# A nanobody against inosine-5'-monophosphate dehydrogenase

The target is inosine-5'-monophosphate dehydrogenase, an enzyme of guanine nucleotide synthesis. The chain used here may represent only one domain.

Target sequence: MTVAAILSGKGHDIITARSDALLSEICETLAKHKIGAVVVSDKEGAVDGIVSERDIVRVVGTQGVSALKTPVSSVMTKNVVTCSEENNINEVMARMTQGRFRHMPVVKDGKLTGVISIGDVVKFKIAQVELEAEQMRSYITMA

The site combines a loop region, roughly Asp13 to Leu22, with a helix bearing Glu25, Glu28, Thr29, Lys32 and His33. Another loop contributes Ser41 and Glu44. The binder is a 113-residue nanobody, and both chains are numbered sequentially rather than by an antibody scheme.

Starting sequence: DVQLVESGGGLVQPGGSLRLSCAASESKFDYYSMAWYRQGPGEQRELVAVITTLGTTYYADSVKGRFTISRDNAKNMVYLLMSNLRPEDTAVYYCNRRTPGPWGQGTQVTVSS

Predicted complex (target, then binder):
Amino acid sequence: MTVAAILSGKGHDIITARSDALLSEICETLAKHKIGAVVVSDKEGAVDGIVSERDIVRVVGTQGVSALKTPVSSVMTKNVVTCSEENNINEVMARMTQGRFRHMPVVKDGKLTGVISIGDVVKFKIAQVELEAEQMRSYITMA
Amino acid sequence: DVQLVESGGGLVQPGGSLRLSCAASESKFDYYSMAWYRQGPGEQRELVAVITTLGTTYYADSVKGRFTISRDNAKNMVYLLMSNLRPEDTAVYYCNRRTPGPWGQGTQVTVSS
Repeated sequence: MTVAAILSGKGHDIITARSDALLSEICETLAKHKIGAVVVSDKEGAVDGIVSERDIVRVVGTQGVSALKTPVSSVMTKNVVTCSEENNINEVMARMTQGRFRHMPVVKDGKLTGVISIGDVVKFKIAQVELEAEQMRSYITMA
Repeated sequence: DVQLVESGGGLVQPGGSLRLSCAASESKFDYYSMAWYRQGPGEQRELVAVITTLGTTYYADSVKGRFTISRDNAKNMVYLLMSNLRPEDTAVYYCNRRTPGPWGQGTQVTVSS
């Protein structure tokens, strides 16, 4: 099972923000779309950075509410770990676990095509394991 | 593709008022913050005002108290009411949805006596 299967079931809607967006705007975007992270992009298809709910909580916690009036470019993760649609979900899950991040932009031909979360990966992994278990049960009962 | 069409610019005397309009050709207009930017001769484009999806507004210090941004989600329109205009407000004004994408042609505002 690959990242392509997750995007097919989840959809390819991508929520991005420009690098000069204020953190307060990012908070509203996260809330409006009920998502945990926003990709920062100043050029269509680019992945210039990523910012999560956790990043914002940490920055507000250390710098106070005045941080909400600063541009997202000052706090975003710039070395973004990305994946492709062909990547196996086990590989992606391992990268997220090892890197301790919960969201990974998906790129195809150098352009952003989606975003997956650890929740997306876990959901599809559970469905895969349940399907394999049912197939094995059916095979055994036929013997 | 999104198309953004700015209008309402013109020549106005200092202290005057103008209302700029921005029409967007997008079905998900209410999903985006909208902003006005301006660019004077030989200058970089600068942010003037933002209105978020929740209606929260932000203004550059140079225009606070004089400019008002608003939006009409039913008509896919963003407006900038500019009052008490000054010569330094002279620029081409652009609207944008705070995401990557094409810029429109802009609308020229000239404040001159």

All structures and outcomes here are computed predictions, not laboratory measurements. Each mutant is built from and compared with the working design, the best so far. Mutations are always in the nanobody.

## Asn96→Met

Asn96, in CDR3, only grazes the target's Arg18. With methionine, predicted binding is improved, and the mutant becomes the working design. Met96 packs against Arg18, and the binder's Pro100 gains contact with the target's Thr16. A longer, flexible, nonpolar side chain probably suits the hydrocarbon stem of the arginine.

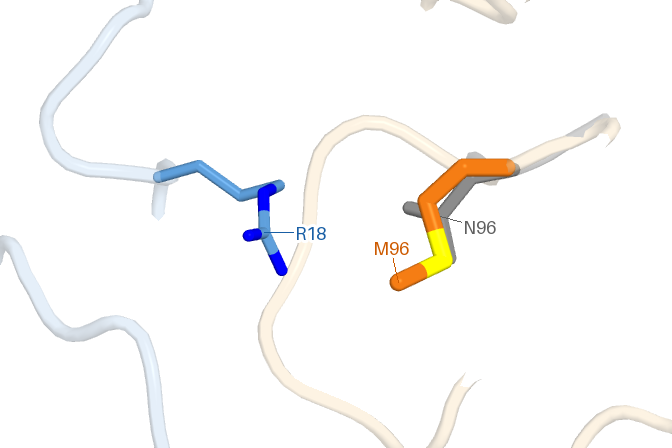
Asn96→Met beside the target's Arg18, with the old side chain gray, the new one orange and target residues blue. The close-ups each come from a single predicted structure, whose polar contacts are dashed; a bond that most other predictions lack is treated as absent in the text.

## Pro100→Thr and Gly101→Ser

In CDR3, Pro100 rests on the target's Thr16, Ser41 and Lys43, while Gly101 brushes Arg18 and Asp42. Predicted binding is essentially unchanged, and neither mutation is kept. Thr100 lies against the target's Asp42, Lys43 and Glu44, and Ser101 finds no stable partner. The loop seems to trade one set of contacts for a comparable one.

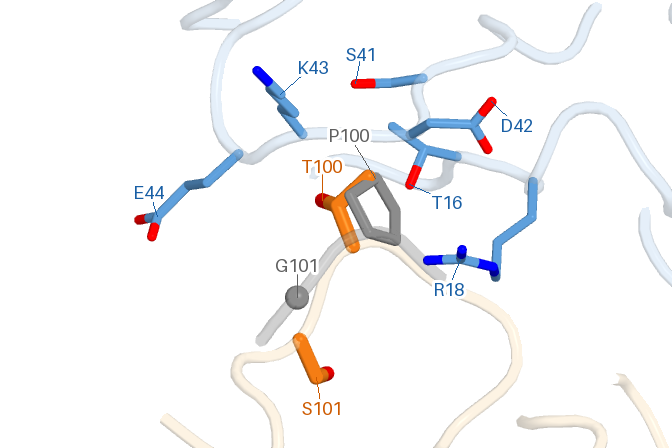
Pro100→Thr and Gly101→Ser with the target's Thr16, Arg18 and Ser41 to Glu44.

## Tyr31→Asp and Thr53→Ile

Tyr31 in CDR1 lies against the target's Lys32 and His33, and Thr53 in CDR2 scarcely reaches Glu28. This mutant comes out far ahead in the prediction, and both mutations are carried forward.

Asp31 retains the packing and adds a salt bridge to Lys32 and a backbone hydrogen bond to His33. Ile53 packs on Glu28 and Lys32 and hydrogen-bonds to Glu28 through its backbone. Elsewhere, the binder's Ser33 bonds to the target's Glu25, and its Arg98 pairs backbones with the target's Arg18. Charge pairing and closer nonpolar contact along the helix are both plausible causes, but their shares cannot be separated.

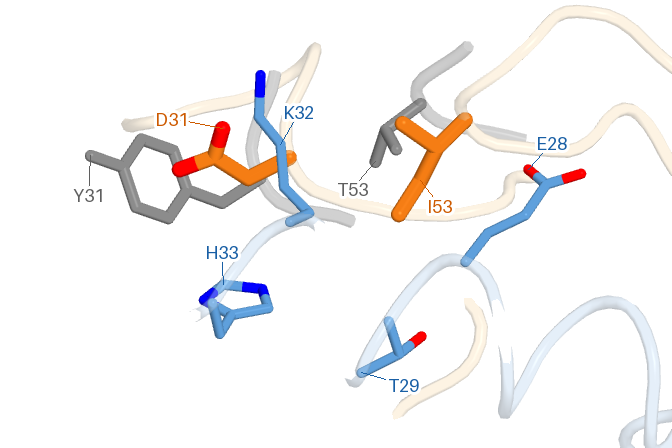
Tyr31→Asp and Thr53→Ile with the target's Glu28, Thr29, Lys32 and His33.

## Leu54→Lys and Thr99→Ser

Leu54 in CDR2 packs on the target's Glu28 and hydrogen-bonds to it through the backbone. Thr99 in CDR3 lightly touches Thr16 and Arg18. The pair improves predicted binding and joins the working design.

Lys54 makes the same contacts as leucine, with no salt bridge, while Ser99 hydrogen-bonds to the backbone and side chain of Thr16. The binder's Leu47 and Thr52 now pack on the target's Asp20 and Glu25, respectively. Its Tyr58 exchanges a bond to Ser24 for one to the Leu22 backbone, and its Arg98 loses bonds to the Arg18 and Asp20 backbones. Shedding a methyl group may let the hydroxyl at 99 approach more closely, though lysine's charge could also help near the acidic helix.

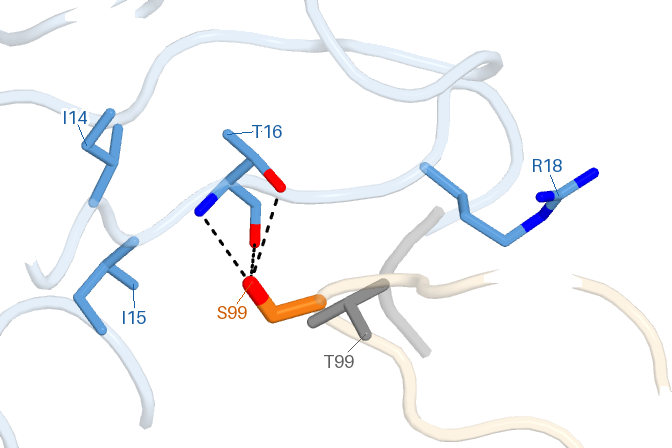
Thr99→Ser with the target's Ile14, Ile15, Thr16 and Arg18.

## Arg98→Tyr

Arg98 in CDR3 forms salt bridges with the target's Asp20 and Glu25 and packs on Ala21, despite the like charge of Arg18 nearby. Tyrosine greatly reduces predicted binding and is discarded. The mutant cannot be placed reliably on the target, probably because a neutral ring cannot bridge the carboxylates as a guanidinium group does.

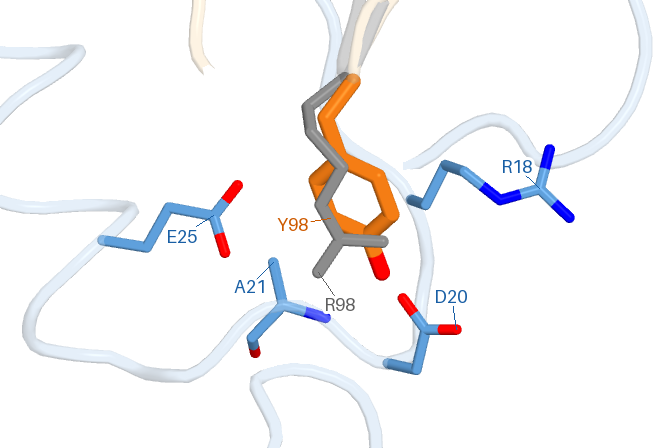
Arg98→Tyr, overlaid on the working design's pose, with the target's Arg18, Asp20, Ala21 and Glu25.

## Tyr32→Thr and Tyr58→Asn

The binder's Tyr32, in CDR1, packs on the target's Ile15 and His33. Tyr58, in CDR2, lies against Leu22 and hydrogen-bonds to its backbone and to Glu25. The mutant falls far behind in the prediction and is set aside.

Thr32 makes no lasting contact, and Asn58 keeps only the packing on Leu22. The binder's Asp31 also loses its salt bridge, although Arg98 regains its backbone bonds. Either shorter side chain may lack the reach of tyrosine.

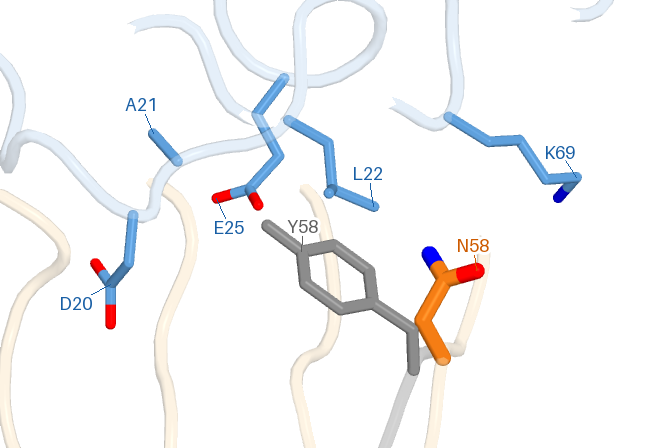
Tyr58→Asn with the target's Asp20, Ala21, Leu22, Glu25 and Lys69.

## Asp30→Glu and Thr56→Asn

Asp30 in CDR1 and Thr56 in CDR2 make only glancing contact with the target's Lys32 and Glu28, respectively. These mutations leave predicted binding about unchanged, so the working design stands. Glu30 remains marginal, while Asn56 hydrogen-bonds to Glu28. A bond at the rim may gain little over the bonds to water that it replaces.

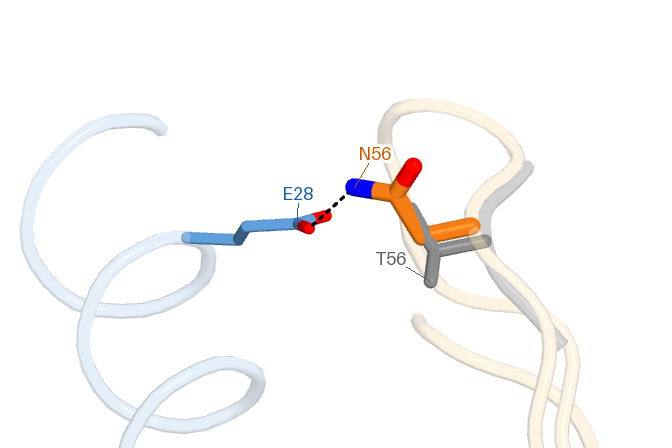
Thr56→Asn with the target's Glu28.

## Ser99→Leu

Ser99 hydrogen-bonds to the backbone and side chain of the target's Thr16. With leucine, predicted binding is sharply reduced, and serine stays. No dependable arrangement of the complex emerges. Leucine lacks a hydroxyl and is bulkier than either serine or the earlier threonine, so the position seems to need something small and polar.

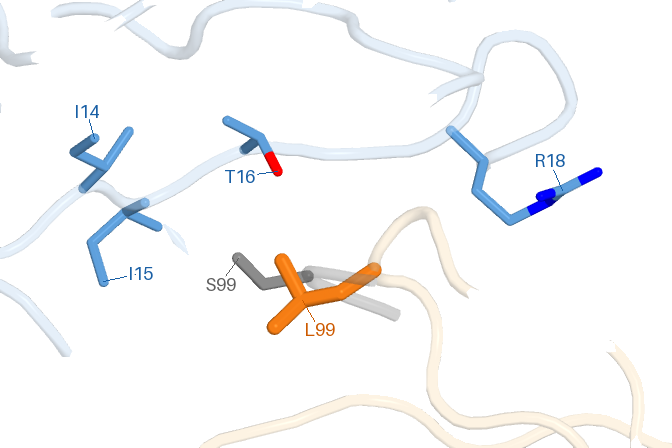
Ser99→Leu with the target's Ile14, Ile15, Thr16 and Arg18.

## Thr52→Leu

Thr52 in CDR2 sits against the target's Glu25 and Glu28 and hydrogen-bonds to the latter. The leucine mutant comes out far behind in the prediction and is dropped. Leu52 still packs on both glutamates, but the hydrogen bond disappears, as does the contact of the binder's Leu47 with Asp20. Covering carboxylates without offering them a donor is probably costly.

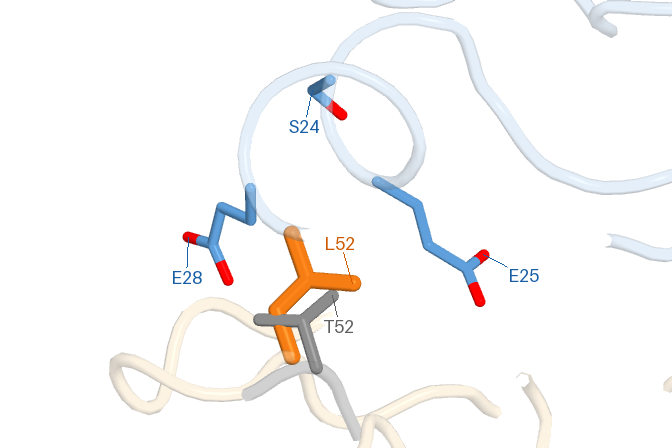
Thr52→Leu with the target's Ser24, Glu25 and Glu28.

## Asp30→Ser and Arg98→Gln

Asp30 skims the target's Lys32, while Arg98 bridges Asp20 and Glu25. Predicted binding is much reduced, and neither mutation is retained. The binder's placement becomes uncertain. Glutamine can donate hydrogen bonds but has no charge, making the loss of arginine the likelier cause, although Ser30 is not tested alone.

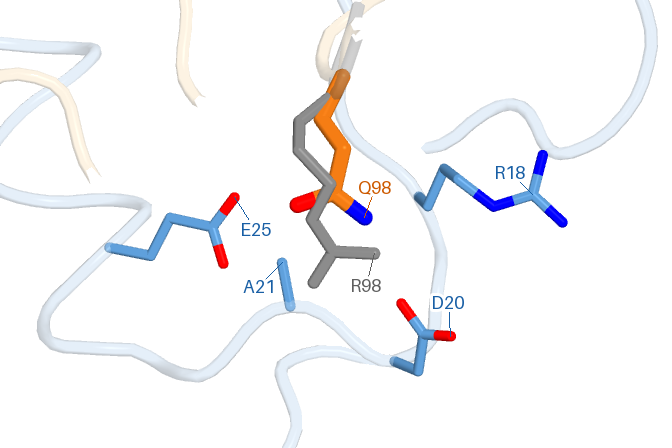
Arg98→Gln, overlaid on the working design's pose, with the target's Arg18, Asp20, Ala21 and Glu25.

## Thr52→Asp and Pro102→Gln

Thr52 hydrogen-bonds to the target's Glu28, and Pro102 in CDR3 just reaches Glu44. The prediction puts this mutant far behind, and it is not kept. It has no well-defined position on the target. Aspartate would set a negative charge against Glu25 and Glu28, but the loss of proline could matter too.

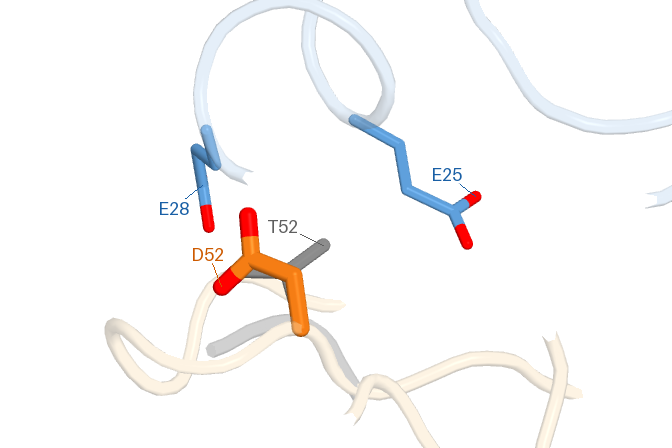
Thr52→Asp, overlaid on the working design's pose, with the target's Glu25 and Glu28.

## Val50→Glu and Tyr58→Gln

Val50 in CDR2 grazes the target's Glu25, while Tyr58 bonds to that glutamate and the Leu22 backbone. Predicted binding is heavily reduced, with no trustworthy model of the complex, and the pair is discarded. Glu50 may repel Glu25, and Gln58 lacks the ring that rested on Leu22. Either could be responsible.

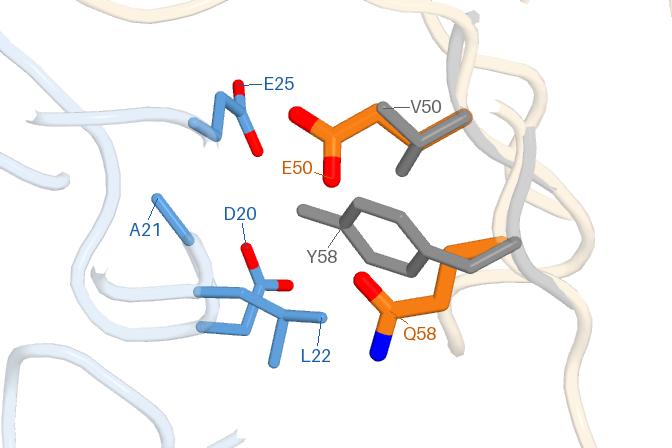
Val50→Glu and Tyr58→Gln, overlaid on the working design's pose, with the target's Asp20, Ala21, Leu22 and Glu25.

## Arg98→Asp and Pro102→Ala

Arg98 pairs with the target's Asp20 and Glu25, whereas Pro102 hardly meets Glu44. The mutant lands far behind in the prediction, leaving the working design in place. Its orientation on the target is unresolved. Reversing the charge at 98 would turn attraction into repulsion, although Ala102 may contribute to the loss.

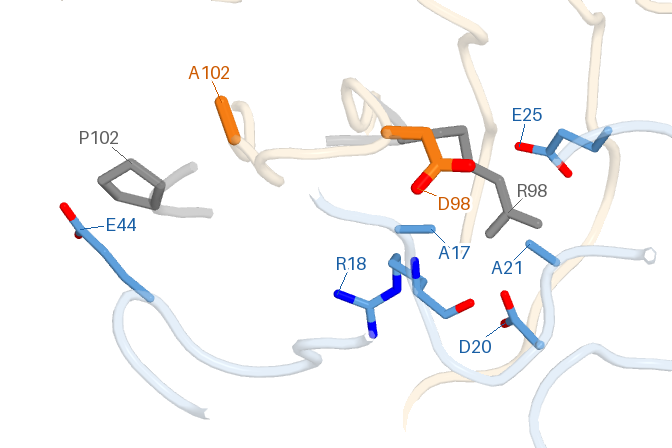
Arg98→Asp and Pro102→Ala, overlaid on the working design's pose, with the target's Ala17, Arg18, Asp20, Ala21, Glu25 and Glu44.

## Thr52→Trp and Tyr58→Arg

Both Thr52 and Tyr58 contact the target's Glu25, with Thr52 also bonding to Glu28 and Tyr58 to the Leu22 backbone. Together the mutations greatly reduce predicted binding and are left out. No convincing complex is obtained. Tryptophan may be too large for threonine's place, and arginine, despite a suitable charge, may not reproduce tyrosine's fit.

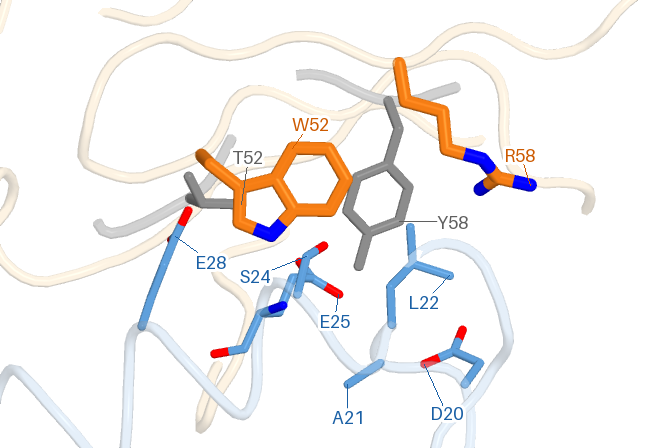
Thr52→Trp and Tyr58→Arg with the target's Asp20, Ala21, Leu22, Ser24, Glu25 and Glu28.

## Pro102→Thr

Pro102 has only a faint contact with the target's Glu44. With threonine, the mutant comes out far behind in the prediction and cannot be positioned with confidence, so proline stays. The contacts do not explain this, but proline may hold CDR3 in shape. The result also means that the earlier losses involving Pro102 cannot be assigned simply to Asp52 or Asp98.

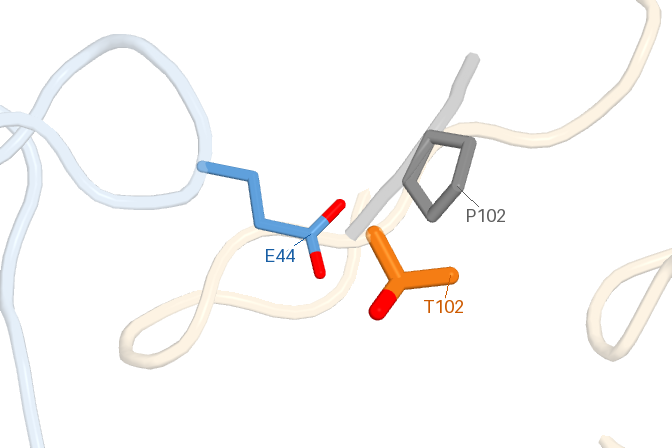
Pro102→Thr, overlaid on the working design's pose, with the target's Glu44.

## Ser33→Thr and Tyr58→Trp

The binder's Ser33, in CDR1, packs on the target's Glu25, while Tyr58 bonds to Glu25 and the Leu22 backbone. Predicted binding is strongly reduced, and the mutant is not adopted.

Thr33 keeps its contact and Trp58 still packs on Leu22, but tyrosine's hydrogen bonds are gone. The binder's Leu47 leaves Asp20, while its Arg98 recovers backbone bonds. Tyrosine's hydroxyl may matter as well as its ring, though the added methyl at 33 cannot be excluded.

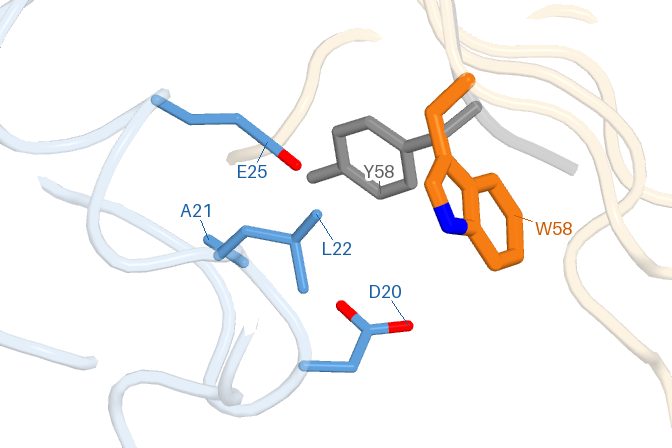
Tyr58→Trp with the target's Asp20, Ala21, Leu22 and Glu25.

## What the target asks of a binder

The best design carries Tyr31→Asp, Thr53→Ile, Leu54→Lys, Asn96→Met and Thr99→Ser. It comes out far ahead of the starting nanobody in the prediction, with a confidently modelled interface.

Final sequence: DVQLVESGGGLVQPGGSLRLSCAASESKFDDYSMAWYRQGPGEQRELVAVITIKGTTYYADSVKGRFTISRDNAKNMVYLLMSNLRPEDTAVYYCMRRSPGPWGQGTQVTVSS

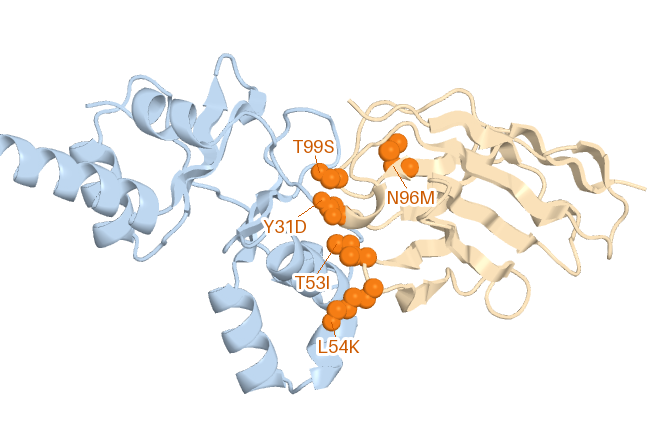
The final complex, with the target pale blue, the binder pale orange and side chains that differ from the start as orange spheres.

The predictions favor a binder that meets the target's acidic patch with positive charge and hydrogen-bond donors. Arg98 bridges Asp20 and Glu25, and compact Thr52 offers a hydroxyl to Glu28. Tyr58 appears suited to both Leu22 and Glu25, although it is only ever changed alongside another residue.

Along the helix, the favored pair is acidic Asp31 and nonpolar Ile53 beside the target's Lys32, with the binder's Tyr32 on Ile15 and His33. At the target's loop, the predictions favor small, polar Ser99 against Thr16, with Lys54 arriving in the same step back at the helix. The target's Arg18 is covered by the binder's Tyr37, Pro100 and Trp103. Met96 helps when introduced, though its packing there does not persist in the final model.

Positions 30, 56, 100 and 101 accept the modest changes that leave predicted binding unchanged. The predictions argue against removing the charge at 98, putting bulky nonpolar groups at 52 or 99, or replacing Pro102, and more tentatively against losing either interface tyrosine at 32 or 58 or adding acids opposite Glu25.